Student: The target is a bacterial CoA-binding domain protein, with this sequence: MAINDEGEIRELLSRPRRIAVVGASPNPARASNEVLGFLVRQGHDVIAVNPGHAGATIHGAPVVATLANVEPPAEIVDIFRNSAEAGAAVDEAIVHGAKAVWMQIGVIDHDAARRAEAAGLTVVMDRCPKVEIPRLGLLK

The starting binder is: EEEEELSEEEKQQMERNFDRIFDRYFGGQDNERIRRLRRKLRKELREQRDYDDFYDVLWKIARYLR

Predicted starting complex, target first:
Amino acid sequence: MAINDEGEIRELLSRPRRIAVVGASPNPARASNEVLGFLVRQGHDVIAVNPGHAGATIHGAPVVATLANVEPPAEIVDIFRNSAEAGAAVDEAIVHGAKAVWMQIGVIDHDAARRAEAAGLTVVMDRCPKVEIPRLGLLK
Amino acid sequence: EEEEELSEEEKQQMERNFDRIFDRYFGGQDNERIRRLRRKLRKELREQRDYDDFYDVLWKIARYLR
């Protein structure tokens, strides 16, 4: 099973998904804010995960404290974390029952990717959906 | 929400990530505009102190793809 399989990426992004954005920020200057807003505009059902802002909204998406608070389970867990901390978020996504983990551009943890893959999840690593959606001709 | 300052080793890794990602998307282009863009963003990257600020500069590569 290949990480970053193009067919799997296309399948994930070709219809509306429930997406949890781990490391989401309400600060409009942050990359995570811009990407979250993009995903909302693409028609995805987005939930922000940020312990410090639970109960708020970001681009209209609700903010919850932890991934465990996302119910029903997210299909895709989109991870904005330092690579050193990404593995814990990947493990949480596995326990959560997600179909896919998406480690953002610049976020790399090969060991965590192998664990997610072994658990049956689709793994996208070191990519951004704001890049992939246009590249694949999937812009709405 | 708490930003963590990067160690020198982490900063060097972020710089390597920047070059790798830049080359992924622009490596087949050798023109003055692209060379200038790399220099500008790399300089900006080196001026940052914590992870979130480094990451935002690195992510700007994606912004220039359209």

Tutor: All structures and binding changes here are computed predictions, unconfirmed by measurement.

Student: Does E2N/Q13E/R63K in the binder improve recognition of the target?

Tutor: No, predicted recognition worsens, so the starting design remains the baseline. Binder R63 forms a salt bridge with target E34, which the shorter lysine hardly reaches here. Binder Y55 also loses its hold on target I105. Positions 2 and 13 make no lasting contact before or after, but that does not prove the lysine responsible.

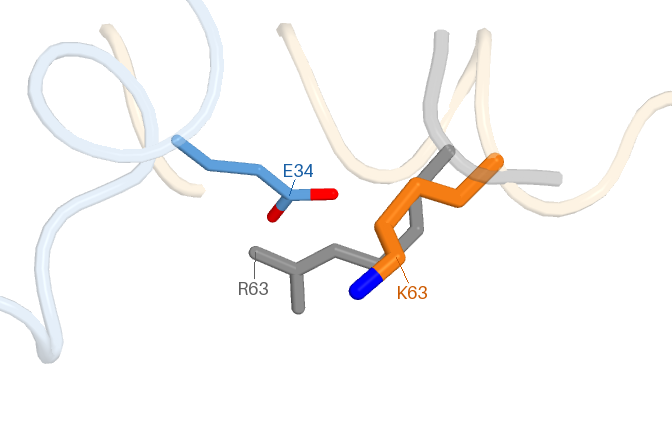
R63K beside target E34, with the old side chain gray, the new one orange and the target blue. Only one of the repeated predictions is pictured each time, with dashes for its possible hydrogen bonds; only those that persist from model to model count as bonds in the text.

Student: Does D52N/Y55Q/W59F disrupt association with the target?

Tutor: No, modelled association is about the same, and the baseline stays. All three sit in the binder's third helix. N52 rests against target R30. Q55 gives up tyrosine's packing on target A31 and F80 but keeps the hydrogen bond to the I105 backbone. F59 covers the same target patch as tryptophan, plus C128, so a smaller ring seems sufficient.

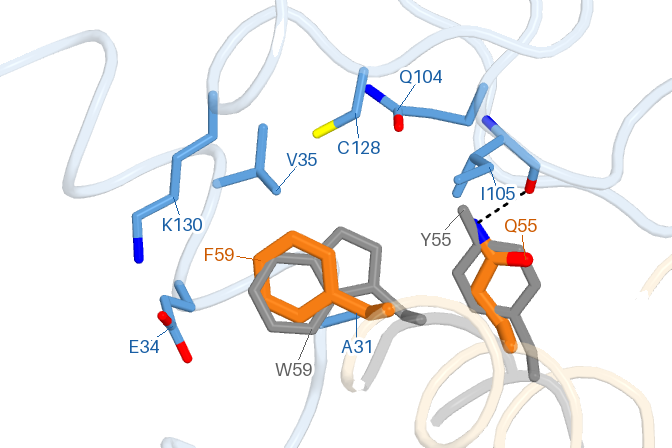
W59F and Y55Q among target A31, V35, I105 and C128.

Student: Does I21N/Y51S/Y55F make this a better binder?

Tutor: No, it is predicted to be far worse, with no reliable bound arrangement. In the baseline, binder I21 lies against target I105, while binder Y51 and Y55 hydrogen-bond to the target backbone at R81 and I105. Removing a hydrophobic side chain, a ring and a hydroxyl together plausibly strips away too much support.

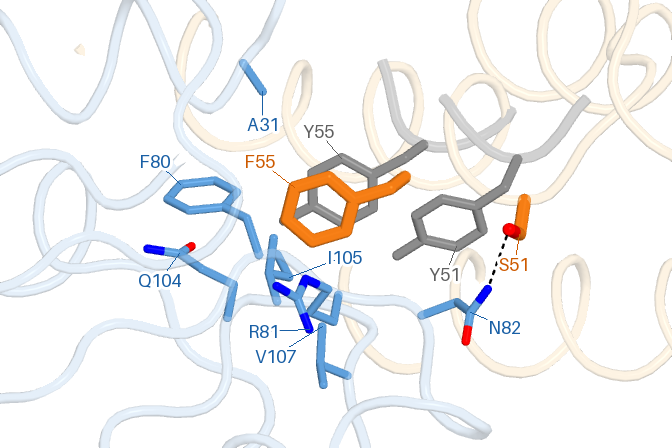
Y55F and Y51S near target F80, R81, N82 and I105.

Student: Up, down or flat: how does E2N/W59F/R66L affect binding?

Tutor: Up, by prediction, and this variant becomes the baseline. Binder F59 settles against target A31, V35, I105 and C128, a largely nonpolar patch suited to a phenyl ring. At the binder's tail, R66 has no stable partner, whereas leucine lies against target K130 and P134. N2 stays unengaged. Either packing change could help, but neither is tested alone.

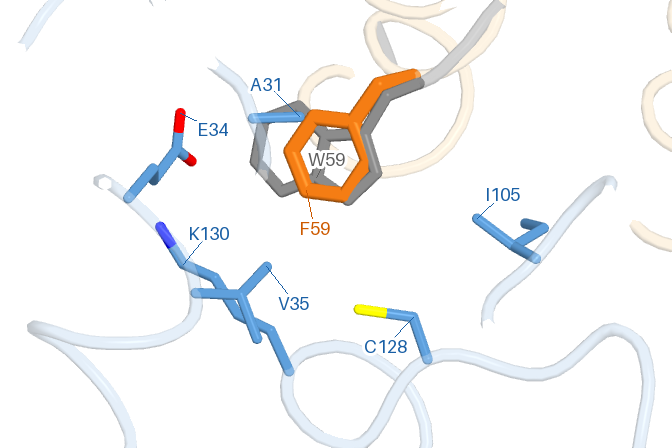
W59F against target A31, V35, I105 and C128.

Student: Is Y51F/Y55Q/R63K a stronger binder than the baseline, or a weaker one?

Tutor: Neither; it is expected to bind about equally and is not kept. Binder F51 still leans on target R81 and N82, though without a hydroxyl it loses the backbone hydrogen bond. Q55 retains the bond to target I105, and K63 pairs with target E34 this time. Each replacement appears to preserve much of the old role.

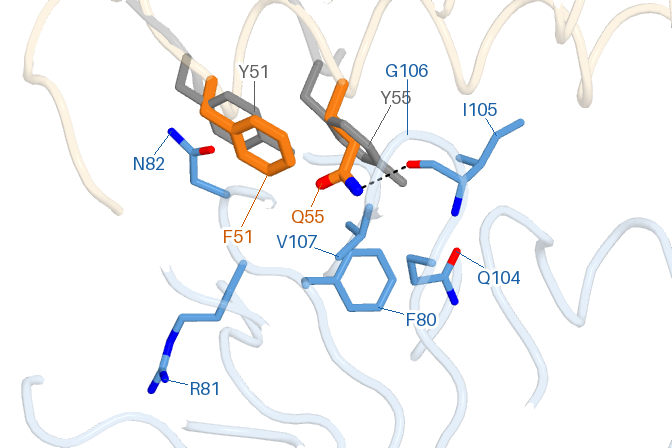
Y55Q and Y51F beside target F80, R81, N82 and I105.

Student: Does Y51L/Y55V/R63Y improve recognition?

Tutor: No, computed recognition worsens greatly. Binder L51 loses contact with target R81 and N82, V55 only grazes target I105, and Y63 cannot replace the salt bridge to target E34. The previous variant alters these same positions harmlessly, which suggests that its ring, hydrogen-bonding side chain and positive charge preserve something these replacements lack.

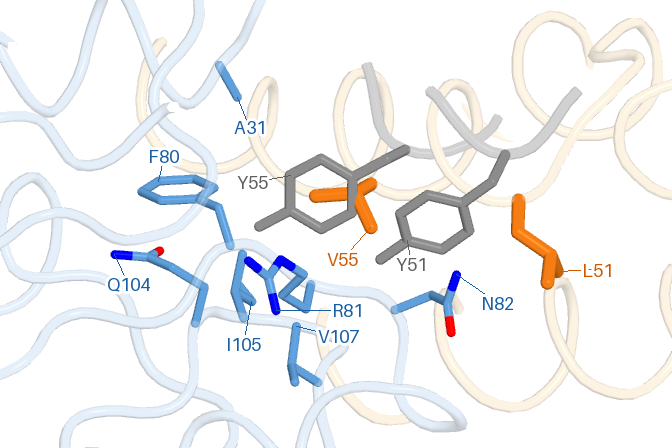
Y55V and Y51L near target F80, R81, N82 and I105.

Student: Does L6F/R24M/D56L disrupt association?

Tutor: Yes, severely in the prediction, which finds no dependable pose. Binder R24, in the first helix, normally makes a salt bridge and a backbone hydrogen bond with target D126. Binder D56 pairs with target R30 and bonds to the A31 backbone. Nonpolar replacements can supply none of these bonds, a likely cause. L6 only brushes target N82, so its share is unclear.

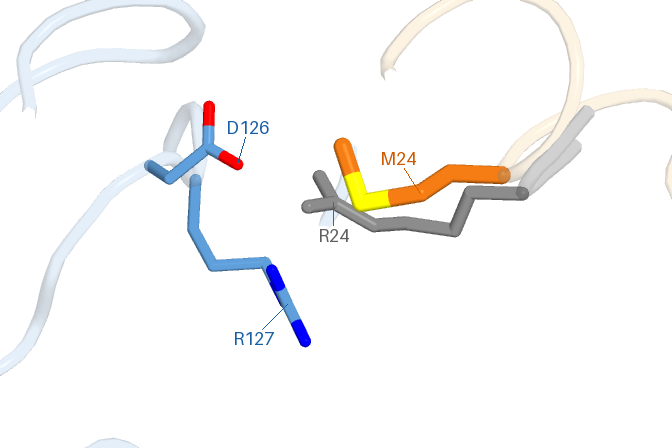
R24M beside target D126 and R127, with the variant laid onto the baseline pose.

Student: Does R20Y/I21E/D56Q make a better binder?

Tutor: No, a far worse one is predicted, and the pose shifts. Binder Y20 loses the salt bridge to target D126 and rests on R127. E21 trades nonpolar contact with target I105 for pairing with R127, close to the like-charged E132. Q56 bonds to target E34 instead of R30 and A31. Binder R24 also leaves target D126, and the new pairings apparently do not compensate.

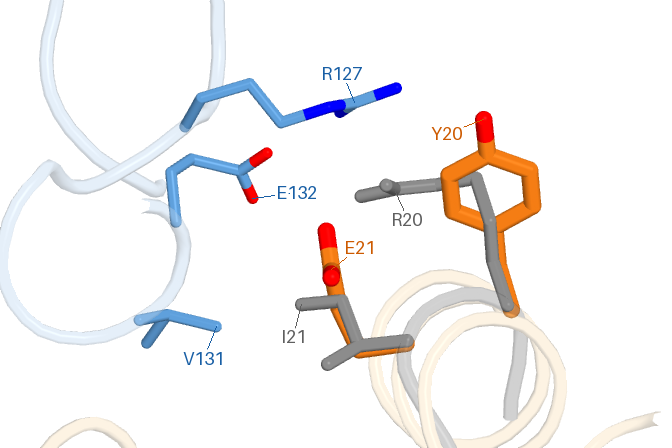
I21E and R20Y near target R127, V131 and E132, with the old binder laid onto the new pose.

Student: Is binding up, down or flat with Y25F/Y51W/D56M?

Tutor: Sharply down, as modelled. Binder F25 keeps its contact with target V131, and W51 covers target F80, R81 and N82 but lacks tyrosine's backbone bond. M56 still touches target R30 and A31, without aspartate's salt bridge or hydrogen bond. Filling the space seems a poor substitute for those polar interactions.

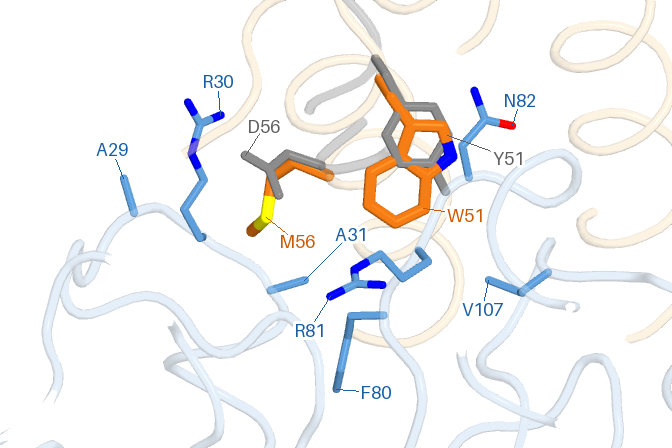
Y51W and D56M beside target R30, A31, F80, R81 and N82.

Student: Which describes L58F/F59G/A62L, stronger than the baseline or weaker?

Tutor: Much weaker by prediction, with no trustworthy placement. Glycine removes the binder ring that covers target A31, V35, I105 and C128, and it tends to destabilize helices. Binder L58 and A62 only skim target I105 and V131, respectively, and enlarging them does not rescue the variant.

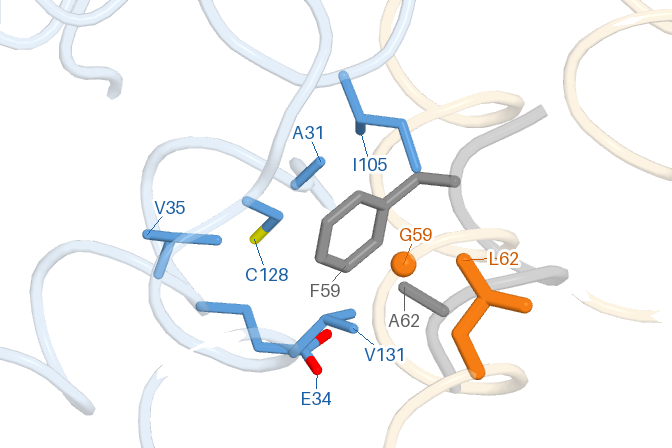
F59G and A62L near target V35, I105, C128 and V131, with the variant laid onto the baseline pose.

Student: Does R20K/Y25R/A62M confer better recognition?

Tutor: No, predicted recognition is far poorer, and no convincing complex emerges. Lysine keeps the charge of binder R20 but may not reproduce its pairing with target D126. Y25R puts a charge where a ring meets the nonpolar target V131, and A62M adds bulk nearby. Without a pose, these remain possibilities.

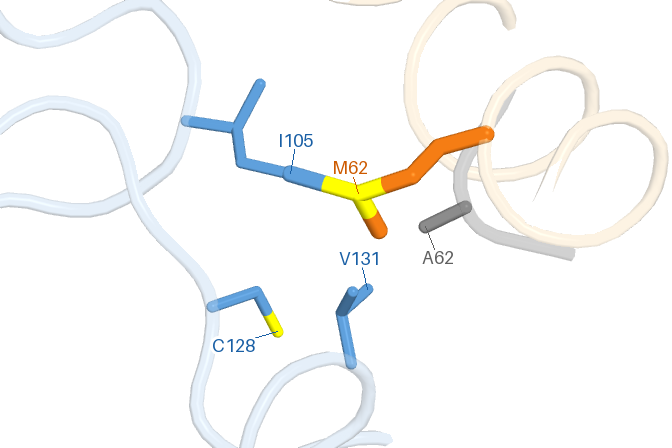
A62M beside target I105, C128 and V131.

Student: Does Y55N/R63K/L66Q disrupt association?

Tutor: No, computed association is essentially unaffected, and the baseline holds. Binder N55 only brushes target A31, F80 and I105, while Q66 lets go of target K130 and P134. K63 keeps the bridge to target E34. New contacts may offset the losses: binder N17 bonds to the target's G106 backbone, and Y51 gains packing on target F80 and V107.

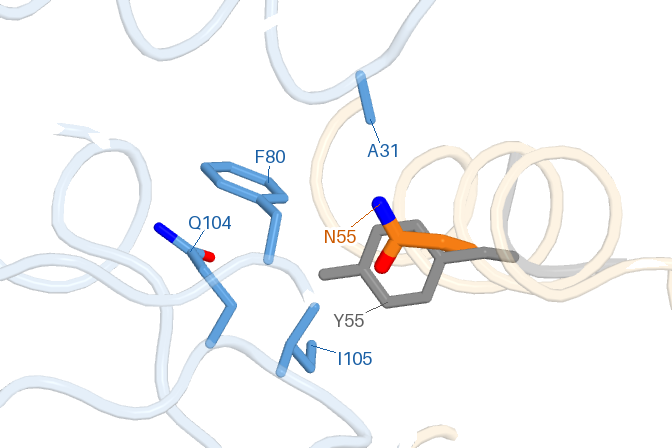
Y55N near target A31, F80, Q104 and I105.

Student: Does R20V/Y51I/L66H make the binder better?

Tutor: No, it is expected to be much worse. Binder V20 cannot pair with target D126. I51 touches target N82 but loses R81, and H66 keeps only target P134. Since the previous variant tolerates losing the tail contacts, positions 20 and 51 are the likelier causes.

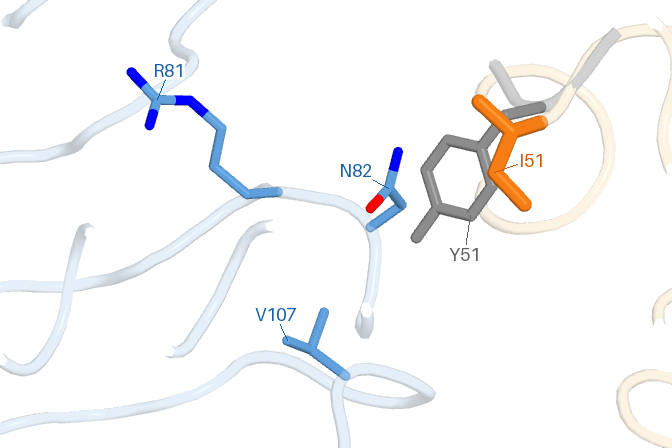
Y51I beside target R81, N82 and V107.

Student: Up, down or flat for E4R/Y55Q/R63K?

Tutor: Predicted binding goes up, making this the new baseline. In the binder's opening loop, the unengaged E4 becomes an arginine that forms a salt bridge with target E85. Binder N2 now bonds to the target's F80 backbone, while L6 and E10 engage target N82. Q55 and K63 keep the bonds to target I105 and E34. Those two mutations also appear in an earlier neutral variant, which points toward E4R without isolating it.

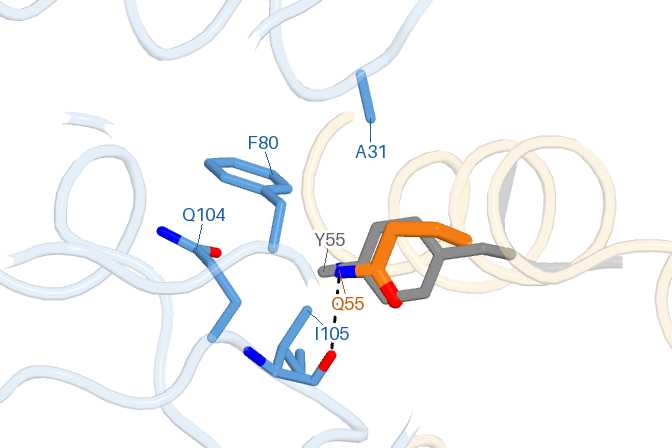
Y55Q among target A31, F80, Q104 and I105.

Student: Is D52Y/Q55V/A62R stronger or weaker than that baseline?

Tutor: Far weaker, in the model. Binder Y52 still rests on target R30, and R62 reaches target V131. Valine, however, cannot make glutamine's hydrogen bond to the target's I105 backbone, and it loses F80 too. Its branched shape may also suit the helix poorly. Farther away, binder R4 separates from target E85.

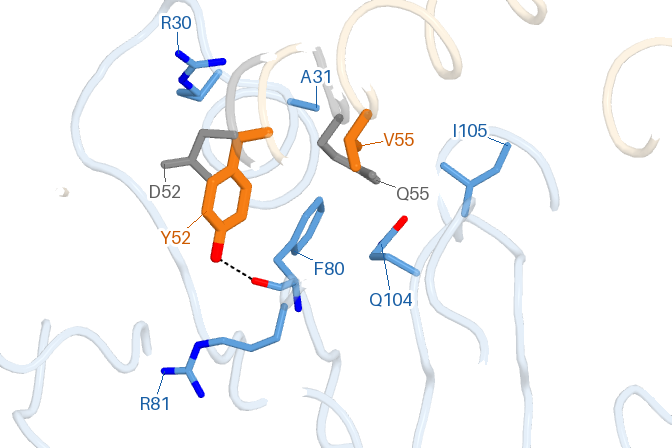
Q55V and D52Y near target R30, A31, F80 and I105.

Student: Does Y51N/D56L/K63I improve recognition?

Tutor: No, modelled recognition falls steeply. Binder Y51 spans target F80, R81, N82 and V107, whereas asparagine keeps only N82. L56 touches target A31 but loses the backbone bond and the R30 salt bridge, and I63 abandons target E34. The third helix probably loses too many attachments at once.

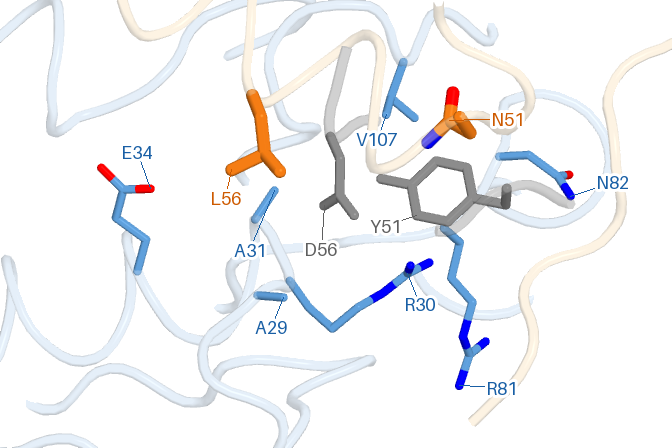
Y51N and D56L beside target R30, A31, R81 and N82.

Student: Does N17H/F59S/L65V disrupt association?

Tutor: Yes, heavy disruption is predicted. Small, polar S59 barely reaches target A31, vacating the patch that phenylalanine covers. Binder H17 exchanges a backbone bond at target G106 for contact with I108, and V65 rests on target V131. Losing the ring is a plausible cause, consistent with the glycine variant.

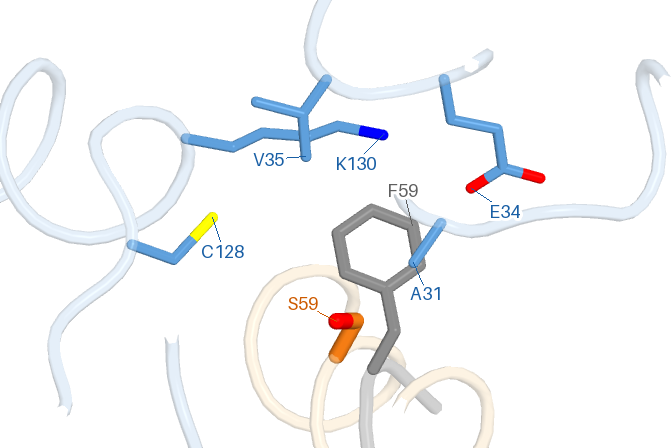
F59S near target A31, E34, V35, C128 and K130.

Student: Does R4K/M14T/A62I make a better binder?

Tutor: No, a worse one by prediction. Binder K4 scarcely reaches target E85, and T14 loses a faint contact with target N82. I62 gains nonpolar packing on target I105, C128 and V131, but binder E10 and N17 lose their hydrogen bonds to the target. Lysine's shorter reach or the bulk at 62 could be responsible.

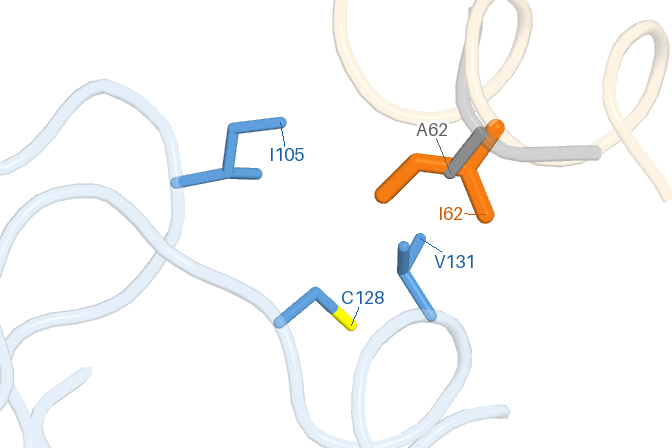
A62I against target I105, C128 and V131.

Student: Does E1D/D56A/F59I send binding up, down or leave it flat?

Tutor: Far down, as computed. Binder A56 loses the salt bridge to target R30 and the bond to the A31 backbone. I59 retains target C128 and K130 but no longer covers A31, E34 and V35. Position 1 stays marginal. Both helix mutations withdraw from the region around target A31, which likely explains the drop.

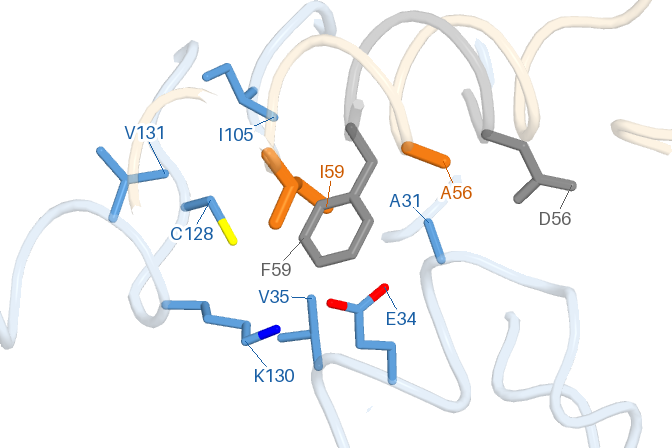
F59I and D56A near target A31, V35, C128 and K130.

Student: Which design is best overall?

Tutor: The one carrying E2N/E4R/Y55Q/W59F/R63K/R66L, predicted to bind far better than the start, with a confidently modelled interface. Its sequence is: ENERELSEEEKQQMERNFDRIFDRYFGGQDNERIRRLRRKLRKELREQRDYDDFQDVLFKIAKYLL

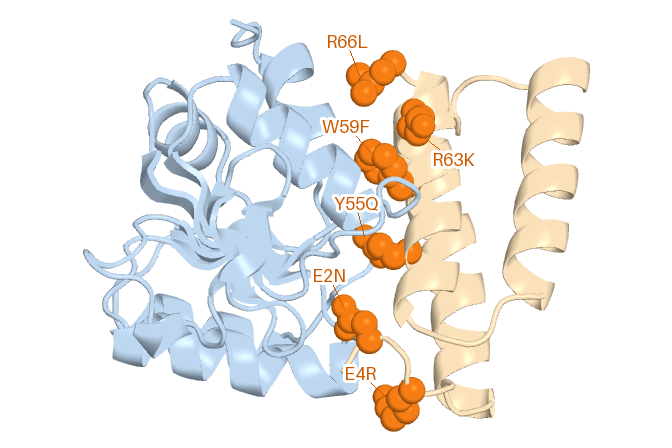
The final complex, with the target pale blue, the binder pale orange and side chains that differ from the start as orange spheres.

Student: What does this target want from a binder?

Tutor: The predictions favor aromatic packing surrounded by matched charges, though grouped mutations make each position's role an inference. Binder position 59 suits a ring, phenylalanine or tryptophan, over target A31 and V35. Position 51 suits tyrosine, or phenylalanine, against target R81 and N82. Binder I21 and Y25 cover the nonpolar target I105 and V131.

Around these, the favored pairs are binder D56 with target R30, binder R20 and R24 with target D126, binder R4 with target E85, and lysine or arginine at 63 with target E34. Position 55 accepts tyrosine or glutamine bonding to the target's I105 backbone, and tolerates asparagine. Leucine at 66 adds packing but appears dispensable.

The predictions argue against replacing binder D56 or R20, removing the ring at 51 or 59, placing valine at 55, or enlarging A62. Every variant that includes one of those changes fares worse, even when it gains contacts elsewhere.